The target is demethylmenaquinone methyltransferase from Candidatus Hakubella thermalkaliphila: MISKSVIDNPMSEAQIEEMFSSIATKYDLLNDILSLGLHRRWKNLAAQEAGLSRGDRALDLCTGTGDVALALASRVGPEGQVVAVDLSSPMIEYARKKSSDQEFKSIINFRIGNACDLEFCDDFFDAVTIAFGARNVRNLERLFGEAFRVLKPRGRMVCLEFSPPRLTFLGHLYGIYLRHLVPFLGVLLARHREAYSYLATSICSFPEPGALVEIMNKAGFGRVTYRRLNLGVVTLHVGIKET

The starting binder was a 126-residue nanobody: EVQLVESGGGVVQPGGSLRLSCAASGFTLSSYETYWYRQAAGIERELIASIDPDGRTSYVKSVKGRFTISRDNSENTMYLQMNSLRAEDTGLYYCAKPKEGFKGVPYGNESSFAYWGQGTLVTVSS

Here is the predicted structure of the unmutated complex.
Amino acid sequence: MISKSVIDNPMSEAQIEEMFSSIATKYDLLNDILSLGLHRRWKNLAAQEAGLSRGDRALDLCTGTGDVALALASRVGPEGQVVAVDLSSPMIEYARKKSSDQEFKSIINFRIGNACDLEFCDDFFDAVTIAFGARNVRNLERLFGEAFRVLKPRGRMVCLEFSPPRLTFLGHLYGIYLRHLVPFLGVLLARHREAYSYLATSICSFPEPGALVEIMNKAGFGRVTYRRLNLGVVTLHVGIKET
Amino acid sequence: EVQLVESGGGVVQPGGSLRLSCAASGFTLSSYETYWYRQAAGIERELIASIDPDGRTSYVKSVKGRFTISRDNSENTMYLQMNSLRAEDTGLYYCAKPKEGFKGVPYGNESSFAYWGQGTLVTVSS
Repeated sequence: MISKSVIDNPMSEAQIEEMFSSIATKYDLLNDILSLGLHRRWKNLAAQEAGLSRGDRALDLCTGTGDVALALASRVGPEGQVVAVDLSSPMIEYARKKSSDQEFKSIINFRIGNACDLEFCDDFFDAVTIAFGARNVRNLERLFGEAFRVLKPRGRMVCLEFSPPRLTFLGHLYGIYLRHLVPFLGVLLARHREAYSYLATSICSFPEPGALVEIMNKAGFGRVTYRRLNLGVVTLHVGIKET
Repeated sequence: EVQLVESGGGVVQPGGSLRLSCAASGFTLSSYETYWYRQAAGIERELIASIDPDGRTSYVKSVKGRFTISRDNSENTMYLQMNSLRAEDTGLYYCAKPKEGFKGVPYGNESSFAYWGQGTLVTVSS
């Protein structure tokens, strides 16, 4: 049950890319409204948990509008490097524009790329991050396999993602919120019902935190830990490439 | 004065082999992580292989098993042995060294973080 539901995402990568491309310019505003601004705090925490030092090399997968890439850039500094990839050309263009008038232009390289088939050397990055993108990936085994491949020994993988509703009363209420209220607000506020309905579905079908640990272990990560944030709405996983 | 000079490029048929050389001067090659990049027409440079001071090597998937990076410390020269060449391997090949104070690997247009050679052209065609 857990392993079957863990990898099953009903939308293709092309369908997902098209959907997020269509909302790129309003994406940050909508996320601020629906998360009450918390997504930026969680993204900063993910960058912190990457364990980067000045001069390090970081890779941000499914970078979207580039928030985590910016946070990573501030940690590695002007002598480090951040490579940020996303399948959506409009998202990449928006992220470049968002960072274009800052010191970060010399630190961050935004690229169109597939997180499941990376065109980078093995054993190369000090940290790999993915924030609010893993739920959109059809093949999680390939995602974490590629992350593992490109990481240096002792490098960190950080995965920040919404968690499925828990089997508690509060988790039940959260599940109702995701399935009904979030898509409804998406219709009222931005006329993007399909995007917000997809958000709810992708969260509910994403692996529970323990199942994600098993997926990361199978990819080769040896010390996988996680923290539940905000009563389990969001979970942050950290895996280490031992060798 | 840091200089990198690539050589060994040429025209070769698919399935053939070439050996590229990168002669370094102005620094000791084995003291730094150094790189081979490839640039196809109309595309940004891509990192394809690296070798660190300890001799550890890294490769992109498209060349792993076919290309071998090595160095000869007595000649202060880095090599790229390219076997089983394909049409998509056609391009200009550069070697590179990071500038002082940078640990990062230049991807794309980060030429300000590295010293570059002039490049050597490899053409794979029938």

The site spanned target strands carrying Arg57 and Asn109, nearby helices, and a loop where hydrophobic Phe120, Cys121 and Phe124 sat beside acidic Asp122. The nanobody met it with its three binding loops (CDR1, CDR2 and CDR3) and part of its framework. Numbering runs sequentially along each chain, without an antibody scheme.

All structures and binding outcomes here were computed, and none was measured in the lab. Each candidate was built on the best design so far, the baseline.

## Candidate 1: Gly104Arg

Gly104, in CDR3, grazed the target's Arg57 and Gln81. Carrying Gly104Arg, the binder was predicted to attach far less firmly. No reliable pose emerged, but a long, positive side chain may have crowded and repelled Arg57.

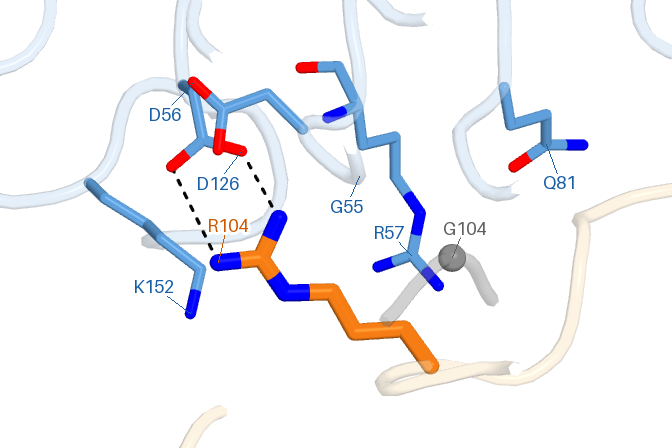
Gly104Arg, with the old residue in gray, the new in orange, and target residues including Arg57 and Gln81 in blue. Throughout, dashed lines are the polar contacts of just the one model drawn; only those that persist from model to model count as bonds in the text.

## Candidate 2: Asp52Thr

Asp52, in CDR2, had no steady contact with the target. Relative to the baseline, Asp52Thr greatly weakened the modelled association. The variant could not be placed with confidence, and the contacts do not explain why.

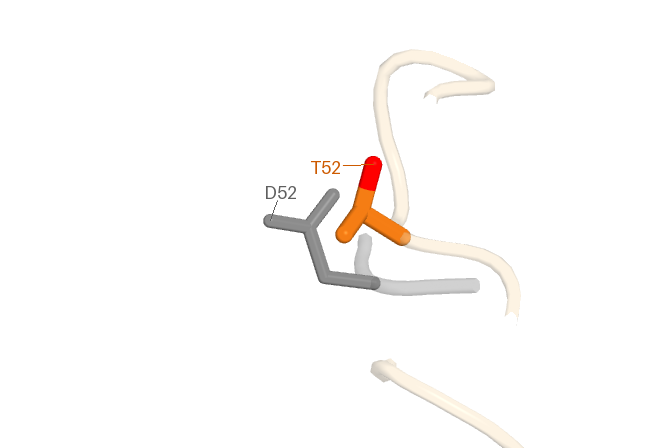
Asp52Thr, with no target residue close enough to draw.

## Candidate 3: Glu33Trp

Glu33, in CDR1, formed a salt bridge with the target's Arg57. The Glu33Trp variant's predicted engagement faded sharply. Its pose was uncertain, probably because bulky, neutral tryptophan could not replace the charge pair.

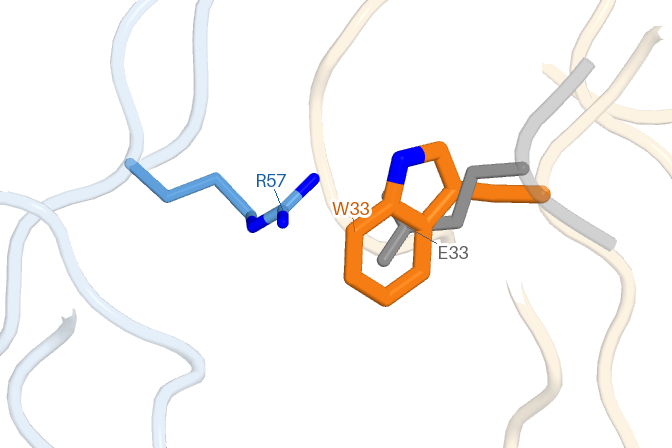
Glu33Trp beside the target's Arg57.

## Candidate 4: Gly104Asp

This change put an acid where Gly104 brushed the target's Arg57 and Gln81. Computed binding suffered badly, leaving no dependable pose. Since both charges failed here, the position may need glycine's small size or backbone freedom.

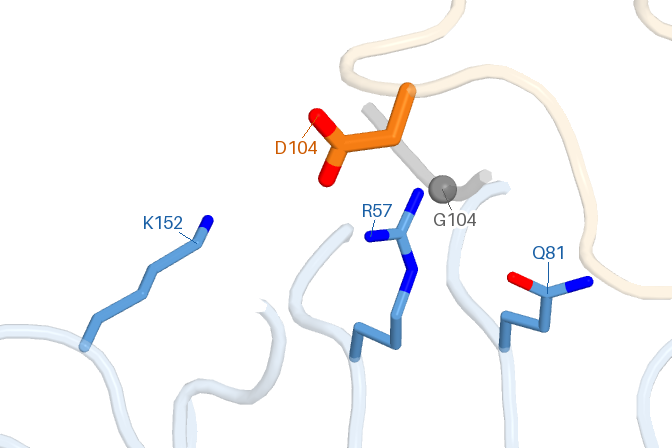
Gly104Asp with the target's Arg57, Gln81 and Lys152.

## Candidate 5: Gly108Gln

Gly108, in CDR3, lightly touched the target's Asn109 and Arg111. With Gly108Gln, the binder was expected to hold less firmly. New contacts could not be assigned, but there may have been little room for a side chain against the target strand.

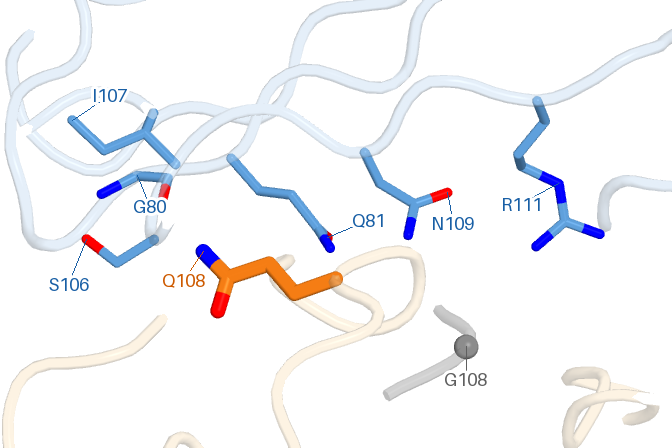
Gly108Gln laid onto the baseline pose, near the target's Asn109 and Arg111.

## Candidate 6: Glu33Arg

Glu33Arg reversed the binder charge that paired with the target's Arg57. Against the baseline, it greatly weakened the predicted association, and no convincing pose remained. Repulsion may have contributed, though the loss it shared with tryptophan was the salt bridge.

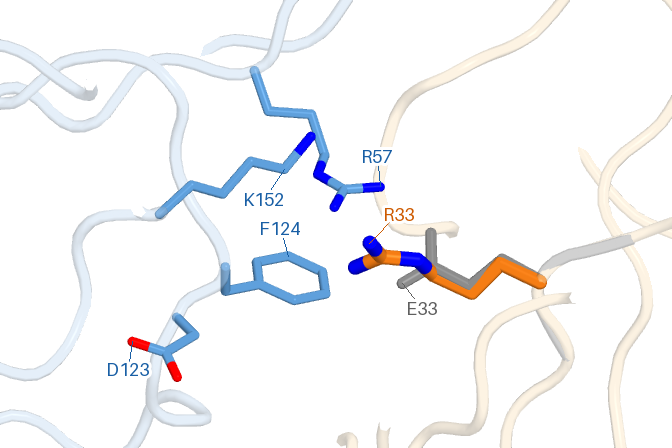
Glu33Arg laid onto the baseline pose, with the target's Arg57, Asp123, Phe124 and Lys152.

## Candidate 7: Lys103Gln

Lys103, in CDR3, rested against the target's Gly55 and formed a salt bridge with Asp56. The Lys103Gln variant's modelled engagement fell steeply, with no trustworthy pose. Glutamine is polar but neutral, so the missing charge or shorter reach may have mattered.

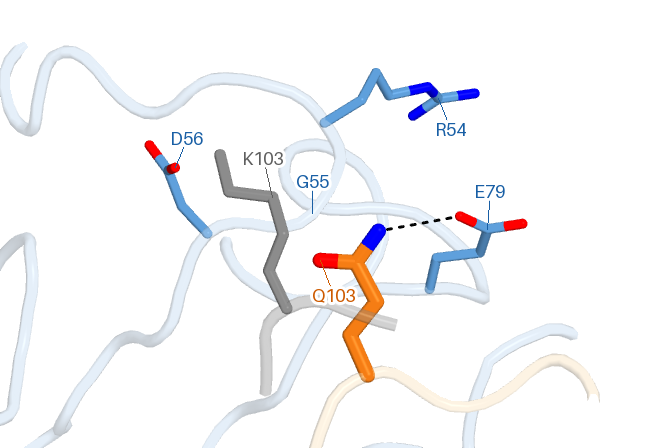
Lys103Gln with the target's Arg54, Gly55, Asp56 and Glu79.

## Candidate 8: Phe113Ile

Phe113, late in CDR3, lay against the target's Ser106. With Phe113Ile, predicted binding suffered heavily and the pose became uncertain. Branched isoleucine perhaps could not reproduce the flat ring's packing or its support of the loop.

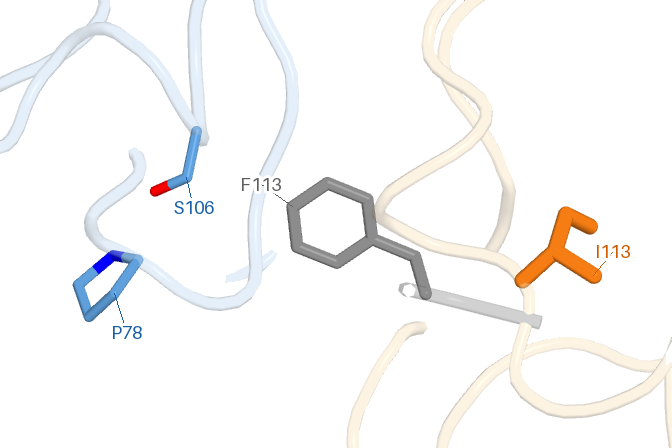
Phe113Ile laid onto the baseline pose, near the target's Pro78 and Ser106.

## Candidate 9: Gly108Phe

Gly108Phe added a ring where the binder's glycine skimmed the target's Asn109 and Arg111. Carrying it, the binder was predicted to attach less firmly, and it found no reliable placement. Polar and aromatic replacements had now both lost ground, suggesting a limit on space or backbone shape.

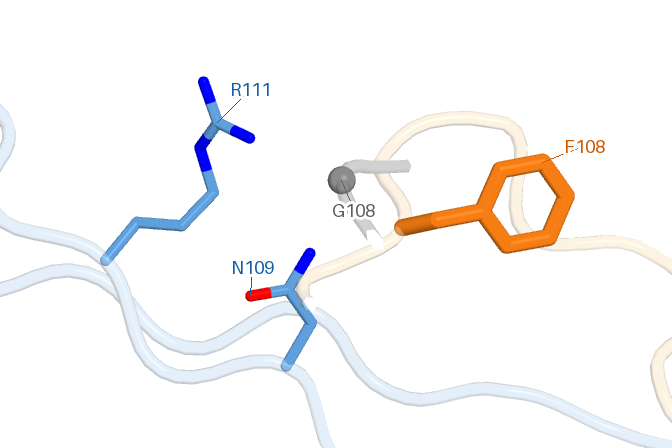
Gly108Phe beside the target's Asn109 and Arg111.

## Candidate 10: Tyr59Phe

Tyr59, in CDR2, hydrogen-bonded through its backbone to the target's Asp122. Compared with the baseline, Tyr59Phe greatly weakened the computed association and left the pose unresolved. Phenylalanine can make the same backbone bonds, so those contacts do not explain the loss. The hydroxyl may have helped shape the nanobody itself.

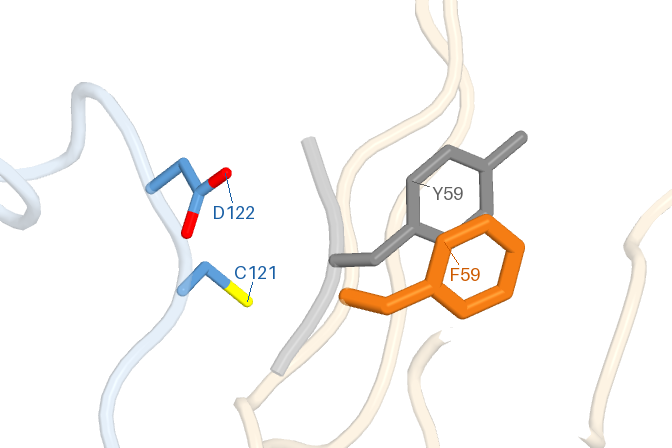
Tyr59Phe with the target's Cys121 and Asp122.

## Candidate 11: Lys103Tyr

Lys103Tyr put an aromatic ring in place of the lysine that met the target's Gly55 and Asp56. Predicted engagement dropped sharply, and no pose was dependable. Like glutamine, tyrosine lacks a positive charge, which this acidic edge of the site may favor.

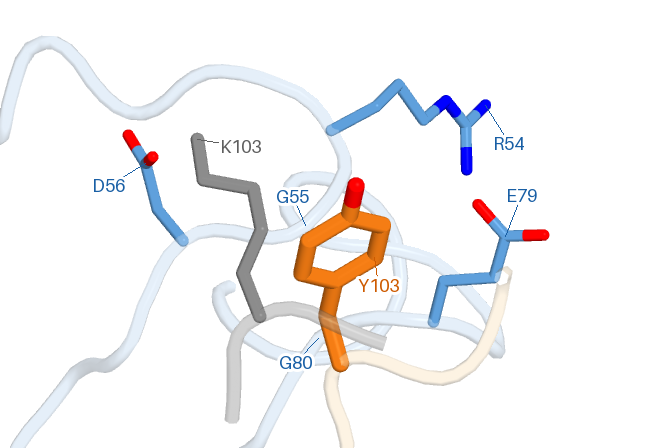
Lys103Tyr laid onto the baseline pose, near the target's Gly55, Asp56 and Glu79.

## Candidate 12: Gly101Lys

Gly101, in CDR3, made glancing contact with the target's Glu79. With Gly101Lys, modelled binding suffered severely. No clear pose emerged, and any attraction to Glu79 was presumably outweighed by added bulk or lost flexibility.

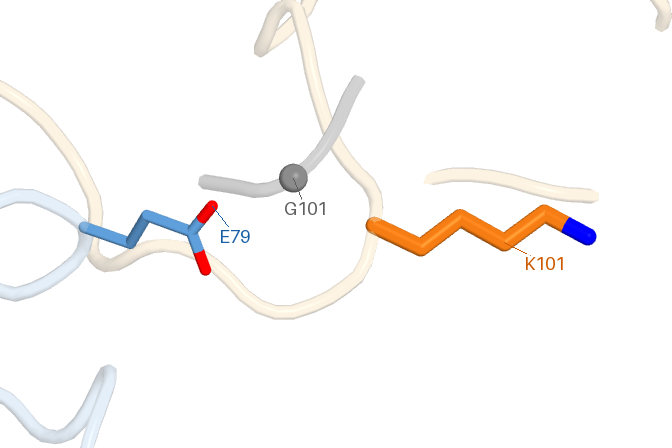
Gly101Lys laid onto the baseline pose, beside the target's Glu79.

## Candidate 13: Tyr107Trp

Tyr107, in CDR3, nestled against the target's Phe120 and Phe124, with a backbone hydrogen bond to the target's Asn109. Carrying Tyr107Trp, the binder was expected to attach far less firmly. Its placement was uncertain, perhaps because the larger ring did not fit this hydrophobic patch.

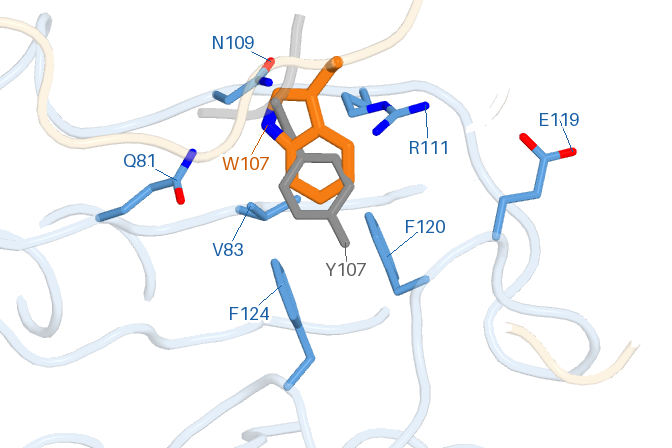
Tyr107Trp among target residues including Val83, Asn109, Phe120 and Phe124.

## Candidate 14: Pro98Gly

Pro98, at the base of CDR3, made no lasting contact with the target. Relative to the baseline, still the starting design, Pro98Gly strengthened the predicted association and was carried forward.

Gly98 made no steady contact either, but the binder's Tyr107 gained packing against the target's Val83. Proline restricts the backbone and glycine frees it, so the loop may have settled more snugly onto the hydrophobic patch.

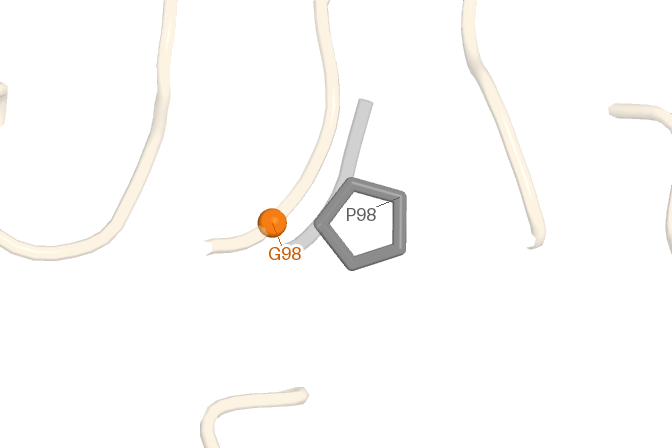
Pro98Gly, with no target residue within drawing distance.

## Candidate 15: Tyr107Thr

In the new baseline, Tyr107 lay against the target's Val83, Phe120, Phe124 and Phe125. Its side chain hydrogen-bonded to the backbone of the target's Cys121, and its own backbone to the target's Asn109 and Arg111.

The Tyr107Thr variant's computed engagement faded drastically, leaving no reliable pose. Threonine was probably too short to fill the patch. Together with the tryptophan result, this suggested a close fit to tyrosine's shape and hydroxyl position.

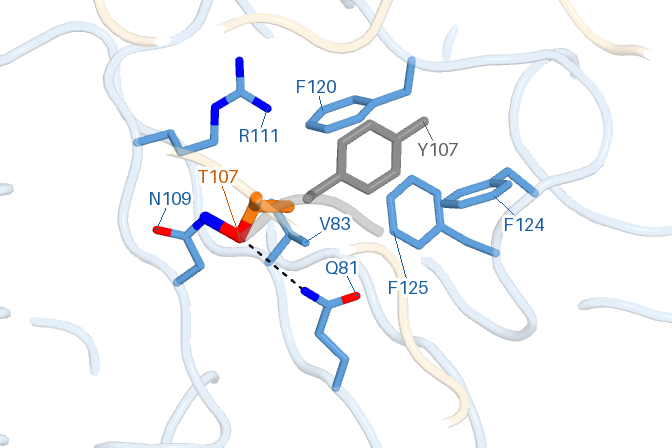
Tyr107Thr with target residues including Val83, Phe120, Phe124 and Phe125.

## Candidate 16: Glu110Pro

Glu110, in CDR3, had no steady partner on the target. With Glu110Pro, predicted binding suffered, and the change was dropped. Proline found no partner either, although the binder's Lys61 gained packing against the target's Glu146. That gain does not explain the decline, which may reflect a stiffened loop.

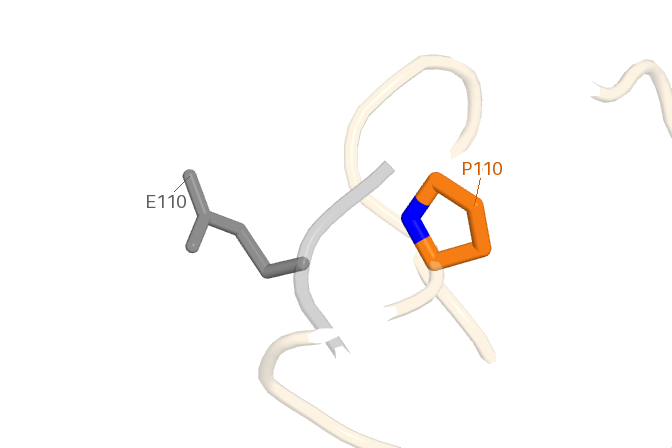
Glu110Pro, with the old binder laid onto the new pose and no target residue close enough to draw.

## Candidate 17: Asp52Thr with Gly98 in place

Asp52Thr came up again, now on the Pro98Gly baseline, where Asp52 still lacked steady target contact. This time it strengthened the modelled association and was kept.

Thr52 made no steady contact itself. The binder's Lys103 shifted its packing from the target's Gly55 to Glu79 and Gly80, while the binder's Arg56 came near the target's like-charged Lys152. These shifts do not clearly explain the gain. Since the same change had been very harmful with Pro98, its benefit apparently depended on Gly98, perhaps through a more adaptable CDR3.

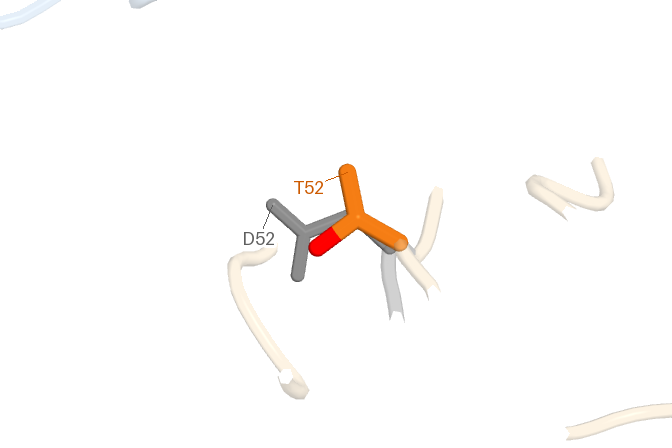
Asp52Thr on the Pro98Gly baseline, with no target residue near enough to show.

## What this target wants

The best design combined Pro98Gly and Asp52Thr: EVQLVESGGGVVQPGGSLRLSCAASGFTLSSYETYWYRQAAGIERELIASITPDGRTSYVKSVKGRFTISRDNSENTMYLQMNSLRAEDTGLYYCAKGKEGFKGVPYGNESSFAYWGQGTLVTVSS

It was predicted to bind far better than the start, with moderate confidence in its interface.

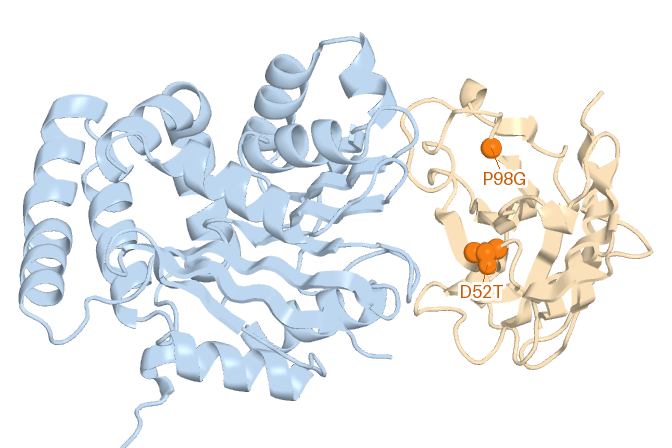
The final complex, with the target in pale blue, the binder in pale orange, and the Asp52Thr and Pro98Gly changes as orange spheres.

The predictions favor tyrosine at binder position 107, against the target's Val83, Phe120, Phe124 and Phe125, and an acid at position 33 facing the target's Arg57. They also favor keeping the binder's Tyr59, Lys103 and Phe113, although the final pose showed neither Lys103's original salt bridge nor Phe113's contact.

The framework supplied further modelled contacts that no candidate tested. The binder's Leu47 lay against the target's Cys121 and Phe124, its Lys61 paired with the target's Asp117 and Glu146, and its Lys64 with the target's Asp122.

The predictions argue against adding side chains at the binder's Gly101, Gly104 or Gly108, resizing Tyr107, or putting proline at 110. They favor keeping the contacting side chains and adjusting the residues behind them, with glycine at 98 and, only alongside it, threonine at 52.